Researcher: A loop phenylalanine sits in the middle of this site on an oyster C-type lectin domain-containing protein. The binder is a nanobody, numbered sequentially along its chain.

The target sequence is MSLLRTFNDSRTFCSSLSPPAYVIEVQSQAENDWLLELTATLCEAPNKYWLNGYDTDNSGTFTWINGQNQTTYTNWHTGQPDDFYGIGSEKCIVSSTGFEGVWVDIQCTESRPVVCERNV

The starting nanobody is QVQLQESGGGLVQPGGSLRLSCAASGFTFSDYAMNWVRQAPGEGREWVSSISRRGGFTYYADSVKGRFTIARDNVKNTLYLLMDSLKSDDTAVYYCAREDPYAKSIEDQYSSWGQGTQVTVSS

A model of the two together, with the target as the first chain:
Amino acid sequence: MSLLRTFNDSRTFCSSLSPPAYVIEVQSQAENDWLLELTATLCEAPNKYWLNGYDTDNSGTFTWINGQNQTTYTNWHTGQPDDFYGIGSEKCIVSSTGFEGVWVDIQCTESRPVVCERNV
Amino acid sequence: QVQLQESGGGLVQPGGSLRLSCAASGFTFSDYAMNWVRQAPGEGREWVSSISRRGGFTYYADSVKGRFTIARDNVKNTLYLLMDSLKSDDTAVYYCAREDPYAKSIEDQYSSWGQGTQVTVSS
Repeated sequence: MSLLRTFNDSRTFCSSLSPPAYVIEVQSQAENDWLLELTATLCEAPNKYWLNGYDTDNSGTFTWINGQNQTTYTNWHTGQPDDFYGIGSEKCIVSSTGFEGVWVDIQCTESRPVVCERNV
Repeated sequence: QVQLQESGGGLVQPGGSLRLSCAASGFTFSDYAMNWVRQAPGEGREWVSSISRRGGFTYYADSVKGRFTIARDNVKNTLYLLMDSLKSDDTAVYYCAREDPYAKSIEDQYSSWGQGTQVTVSS
């Protein structure tokens, strides 16, 4: 959680846990609140945490990689996501915990902390 | 122009209390998460505490949790740090810092800093 990883390394990290997990997907306000509450317990500064969403079809629409049901919940920061379509572009999402969990798209090669979660 | 000005530092005995203030101007204070960061002589900067832009979440370094309280007044555009049970290890210059919501790196996470206020805990 406190270590910084690229998005792909964060996916690998979560999947390597026992039992295996995946990068958090925030599909409701309740899940957003849970992320904020959890990260507030860490004795660490607020940060931008990887979410398990990705723009797989270059449409500017992000979908959850692991989720069985895609929801319409979003929490984009003002003006996000930016126009980042293009051949070869990859788009990833972080949640800014100091800003009530608003979402920002960033390059997937940035290094950020991760919270892993599991299906029930 | 973004301005952050700290006040309330001083000399205090171990076990004492101080209240720091940071007056903010030149930006919409309620849009930004705010931070206290300290620097002891000859040392690097150490993050102390943060508060979310609306004040709903507070964050503390392990070294100060339970002793320090961060607060903000978004009407008066002022950030506070109430320091109780002060120890000699708390001696430092304390800075108010504004978080950059779009920073590319952890090193650039703060977009503006005050000039600092000295806190000295001495017997």

How do they meet?

Modeller: All structures and outcomes here are computed, with no experiment behind them. Binder Ala33, Arg53, Glu99 and Pro101, drawn from all three CDR loops, surround that phenylalanine, target Phe99. CDR2 also reaches the target helix carrying Leu36, Glu37 and Ala40, while framework Trp47 lies against target Cys43, Glu44 and Ala45.

Researcher: Does binding survive S52K intact?

Modeller: No, it is predicted to weaken sharply. Ser52 in CDR2 rests against target Gly98, and the lysine variant has no reliable bound arrangement. A long, charged side chain may not fit so close to the target backbone. The starting design remains the current lead.

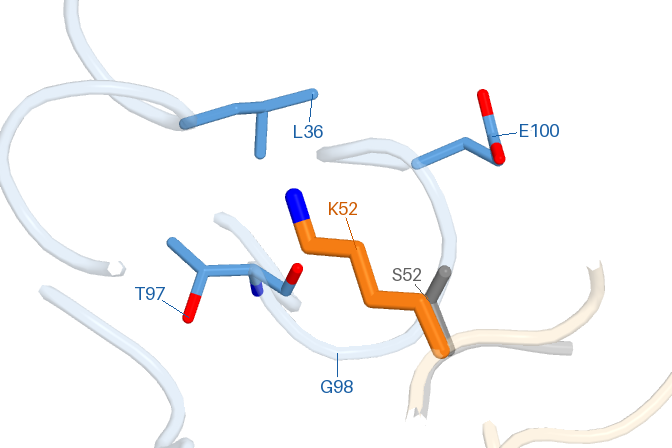
S52K beside target Leu36, Thr97, Gly98 and Glu100, with the old side chain gray, the new one orange and target residues blue. These views use one predicted model apiece and draw its polar contacts as dashes; the discussion ignores those that don't recur across predictions.

Researcher: Is Y32W/F57Y/E99W bad news for binding?

Modeller: Yes, predicted binding suffers badly, and the set is dropped. Binder position 32 only grazes target Phe99 either way, and Tyr57 loses the old ring's contact with target Ala40. In CDR3, Trp99 keeps target Phe99, adds Pro46, Asn47, Lys48 and Ser96, and hydrogen-bonds to the Pro46 backbone. However, binder Ser52 and Arg53 lose their hold on target Gly98. The bulky indole may displace CDR2, though this step isolates no single substitution.

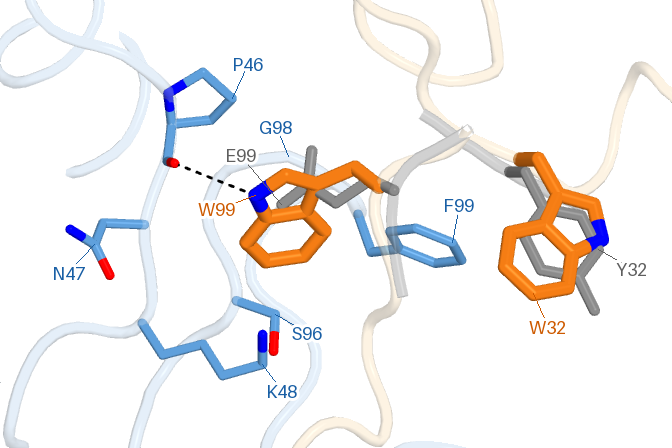
E99W and Y32W with target Pro46, Asn47, Lys48, Ser96, Gly98 and Phe99.

Researcher: Is complex formation favoured or disfavoured by F57H/T58N/Y59A?

Modeller: Strongly disfavoured in the prediction, so none is kept. In CDR2, His57 retains target Leu36 but gives up Glu37 and Ala40, and position 58 stays marginal. Ala59 loses the tyrosine's packing against target Ala40 and Pro46 and its hydrogen bond to the Thr97 backbone. Shrinking both aromatic residues probably leaves the helix poorly covered.

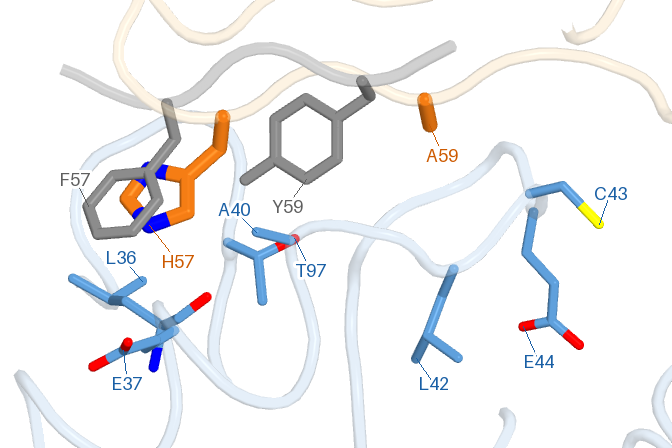
Y59A and F57H near target Leu36, Glu37, Ala40, Cys43 and Thr97.

Researcher: Does T58V/P101G/A103Y make the binder stickier?

Modeller: No, it is modelled as far less sticky and is discarded. Binder Thr58 and Ala103 only brush the target beforehand, whereas Pro101 lies against target Phe99. The variant cannot be placed with confidence. Glycine could loosen CDR3, or tyrosine could crowd it, but both are guesses.

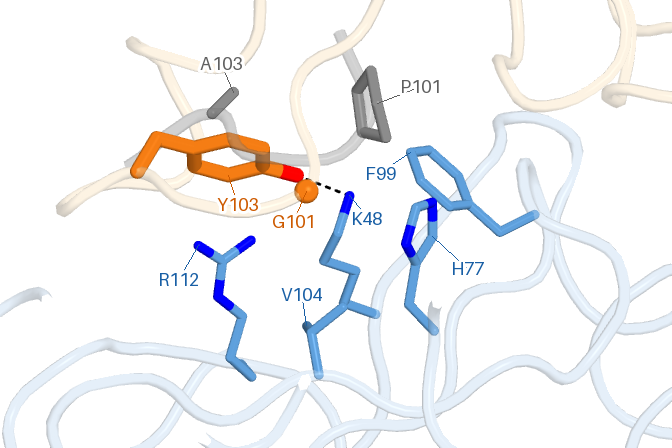
P101G and A103Y with target Lys48, His77, Phe99, Val104 and Arg112.

Researcher: Is F57Y/P101A/Y102T better, worse or the same as the current lead?

Modeller: Better for predicted binding, and it becomes the current lead. Tyr57 keeps the helix contacts. Ala101 still touches target Phe99 and adds backbone hydrogen bonds to Lys48 and Ser96. Thr102 stays against target His77 and Gln80, though without the tyrosine's hydrogen bonds. Replacing proline frees a backbone NH and may let CDR3 settle differently, but the credit belongs to the whole set.

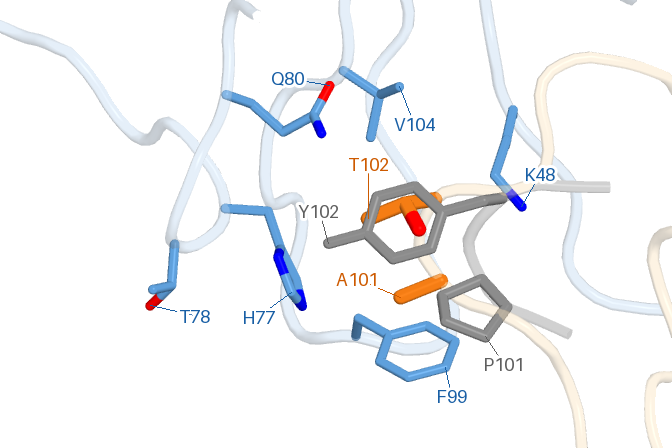
P101A and Y102T with target Lys48, His77, Thr78, Gln80 and Phe99.

Researcher: Does K104E undermine what the current lead does well?

Modeller: No, it builds on it, improving predicted binding to become the current lead. In the preceding design, CDR3 Lys104 forms salt bridges with target Asp82, Glu90 and Asp105. Glutamate instead lies against target Ile106 and hydrogen-bonds to the Gln107 backbone, close to the like-charged Glu110. Elsewhere, binder Ser52 gains a hydrogen bond to target Glu100 as Arg53 loses its salt bridge there, and binder Tyr32 meets target Phe99. These contacts do not readily explain the gain.

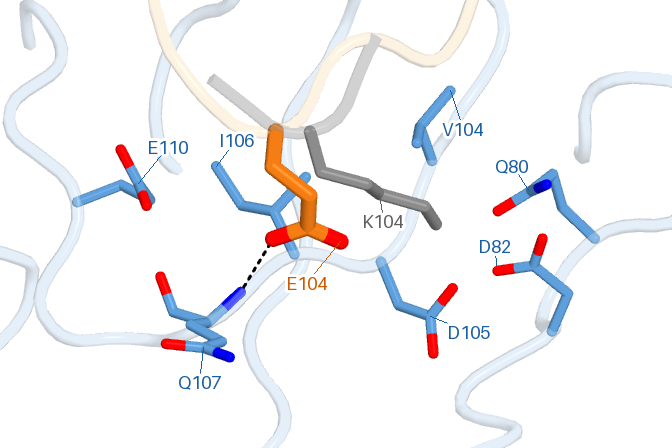
K104E among target Gln80, Asp82, Asp105, Ile106, Gln107 and Glu110.

Researcher: Does binding come through S50K/R53G/I106T intact?

Modeller: No, computed binding falls steeply, and the current lead stands. Beforehand, binder Ser50 touches target Pro46, Arg53 lies on target Phe99 and pairs its backbone with Gly98, and binder Ile106 is peripheral. No dependable complex emerges afterwards. Crowding at position 50 or extra flexibility at 53 could each disturb CDR2.

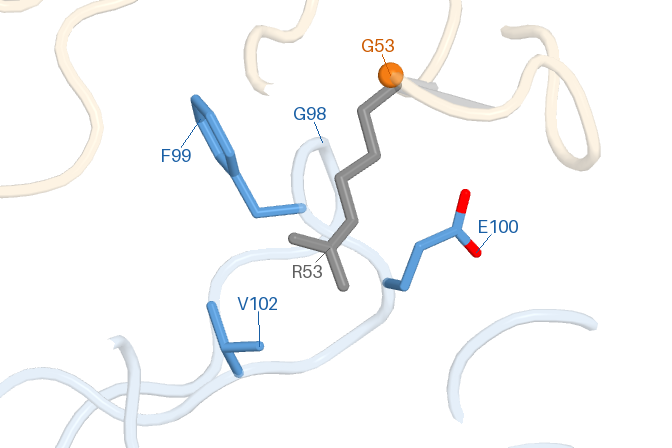
R53G with target Gly98, Phe99, Glu100 and Val102.

Researcher: Does E99I spell trouble for binding?

Modeller: Yes, predicted binding suffers greatly, so binder Glu99 stays. Isoleucine still touches target Phe99, but binder Tyr32 loses that contact, Ser52 stops packing against target Glu100, and Ala103 loses its backbone bond to target Arg112. A restored salt bridge from binder Arg53 does not compensate. A hydrophobic residue might seem a natural partner for phenylalanine, yet glutamate may help hold the surrounding loops in position.

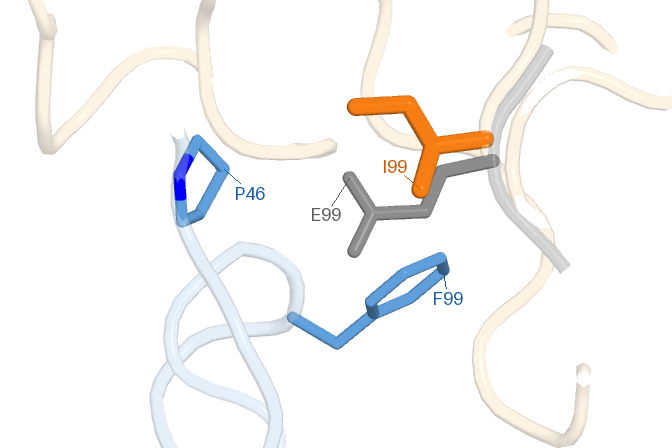
E99I beside target Pro46 and Phe99.

Researcher: Does A101V/A103Y/I106D favour or disfavour the complex?

Modeller: It heavily disfavours the modelled complex and is not kept. Val101 meets target His77 and Phe99, as alanine does in the current lead. Tyr103 trades the backbone bond to target Arg112 for contact with Lys48, and Asp106 finds no lasting partner. Framework Trp47 also loses target Cys43 and Glu44, suggesting that changes in CDR3 shift the whole nanobody.

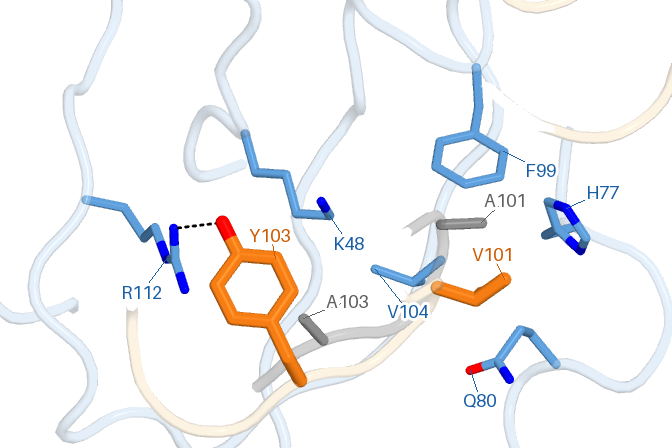
A101V and A103Y with target Lys48, His77, Phe99 and Arg112.

Researcher: Is the binder stickier with R54I?

Modeller: No, it is predicted to be about equally sticky, and Arg54 stays. This CDR2 arginine touches target Glu100 and bonds to it through the backbone, while isoleucine hardly reaches it. Neighbouring Arg53 picks up a backbone bond and a salt bridge to Glu100, which may offset the loss.

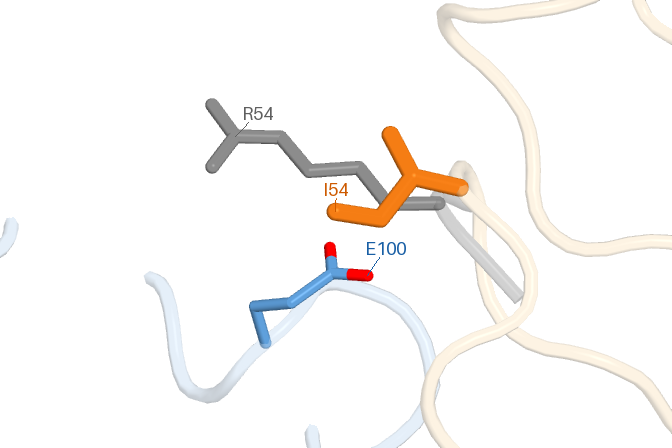
R54I beside target Glu100.

Researcher: Is A101L/E104K/I106D better, worse or the same for binding?

Modeller: Far worse by prediction, so it is set aside. Leu101 adds target Val104 to His77 and Phe99. Lys104 leaves target Ile106, Gln107 and Arg112 for Tyr85 and a salt bridge with Glu90, while Asp106 makes no stable contact. Binder Ser105 also loses its backbone bond to target Arg112. Releasing that arginine may cost more than the new contacts supply.

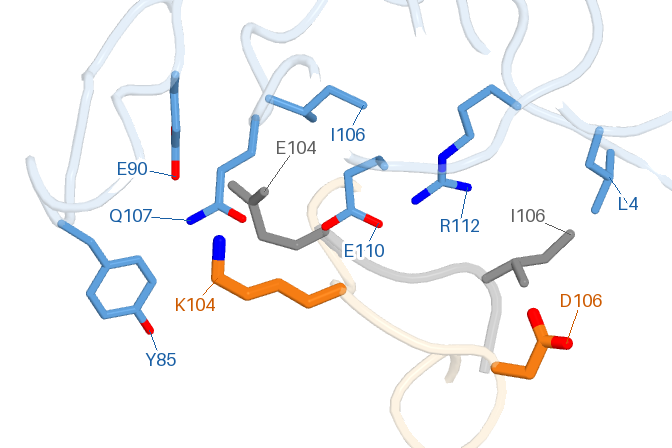
E104K and I106D with target Leu4, Tyr85, Glu90, Ile106, Gln107 and Arg112.

Researcher: Does A101L/A103L/I106P undermine the current lead?

Modeller: Yes, it severely undermines expected binding and is dropped. Leu101 again reaches target Val104, but Leu103 loses the backbone bond to target Arg112, and neither it nor Pro106 holds a consistent contact. Binder Trp47 loses target Cys43 and Glu44. Added bulk or the rigid proline may reshape CDR3, and their effects cannot be separated.

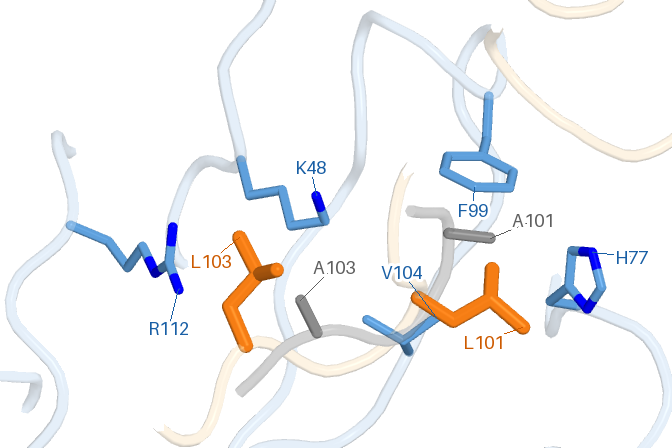
A101L and A103L with target Lys48, His77, Phe99, Val104 and Arg112.

Researcher: Does binding survive G55S?

Modeller: Yes, predicted binding is essentially intact, though without a gain Gly55 stays. Either residue at this CDR2 position only skims target Glu100, so there seems to be room for a small side chain. Binder Lys65 gains contact with target Cys43, to no evident benefit.

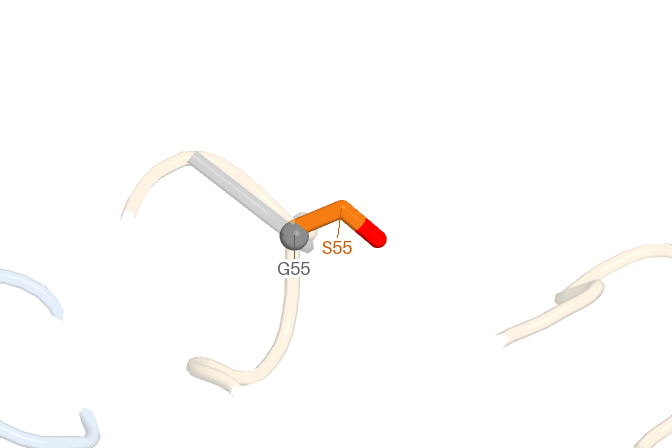
G55S, with no target residue close enough to be drawn.

Researcher: Is Y57R/A101P/E104K bad news?

Modeller: Yes, computed binding suffers, and the current lead stays. Arg57 keeps target Leu36 but loses Glu37, despite their opposite charges. Pro101 retains target His77 and Phe99, and Lys104 regains salt bridges with target Asp82, Glu90 and Asp105. Meanwhile, binder Ala33 and Ser52 come away from target Gly98. Close fit at that loop may matter more than charge pairs, which carry a cost for shedding water.

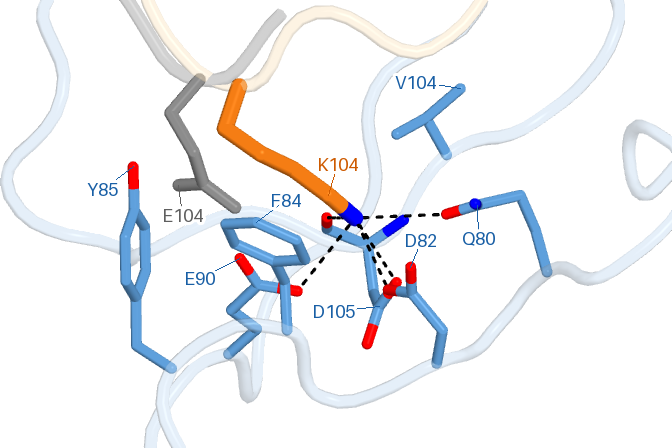
E104K with target Gln80, Asp82, Phe84, Tyr85, Glu90 and Asp105.

Researcher: Is complex formation favoured or disfavoured by Y57F/A101P/A103S?

Modeller: Disfavoured in the prediction, so these are not kept. Phe57 and Pro101 keep the same target partners as the residues they replace. Ser103 loses the backbone bond to target Arg112, and binder Ser52 again leaves target Gly98. Proline may constrain CDR3 unhelpfully, but both steps restoring it also replace Tyr57, so the cause is unresolved.

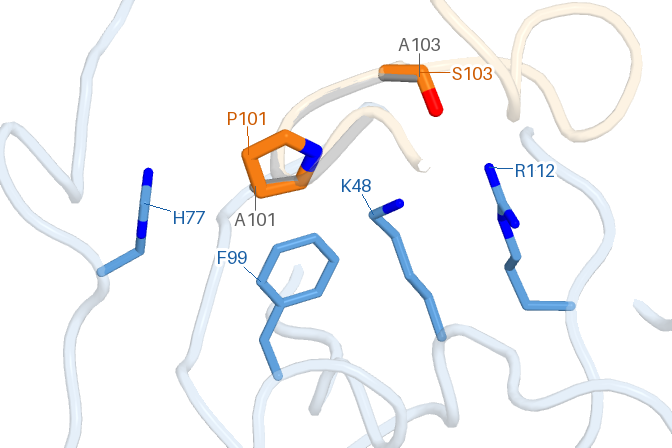
A101P and A103S with target Lys48, His77, Phe99 and Arg112.

Researcher: Which design comes out best overall?

Modeller: The one carrying F57Y/P101A/Y102T/K104E, which has a confidently modelled interface and is predicted to bind better than the start.

Its sequence is QVQLQESGGGLVQPGGSLRLSCAASGFTFSDYAMNWVRQAPGEGREWVSSISRRGGYTYYADSVKGRFTIARDNVKNTLYLLMDSLKSDDTAVYYCAREDATAESIEDQYSSWGQGTQVTVSS

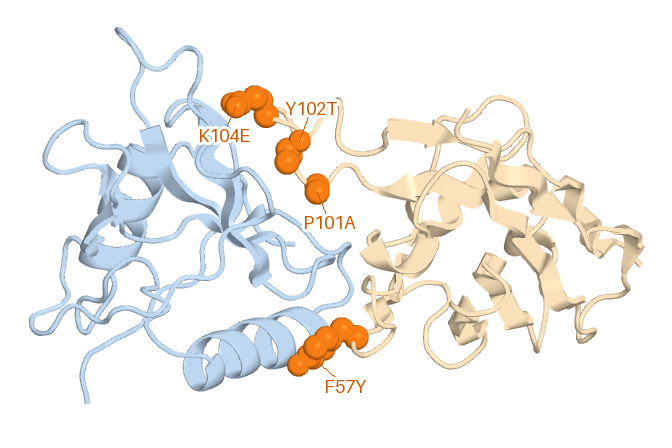
The whole final complex, with the target pale blue, the binder pale orange and side chains that differ from the start as orange spheres.

Researcher: What does this target want from a binder?

Modeller: The predictions favour a close fit around target Gly98, Phe99 and Glu100, supplied by binder Tyr32, Ala33, Ser52, Arg53, Glu99 and Ala101. Single substitutions support small, polar serine over lysine at binder position 52, glutamate over isoleucine at 99, and glutamate over lysine at 104. Positions 54 and 55 tolerate the changes tried.

Combined substitutions suggest, less firmly, large aromatic rings at binder positions 57 and 59 against the helix, and small alanines at 101 and 103. The favoured model also keeps binder Trp47 against target Cys43 to Ala45, and the backbone of binder residues 103 to 105 bonded to target Arg112. The predictions argue against adding bulk to CDR3, or gaining salt bridges and hydrophobic contacts at the expense of the fit around the target's Phe99 loop.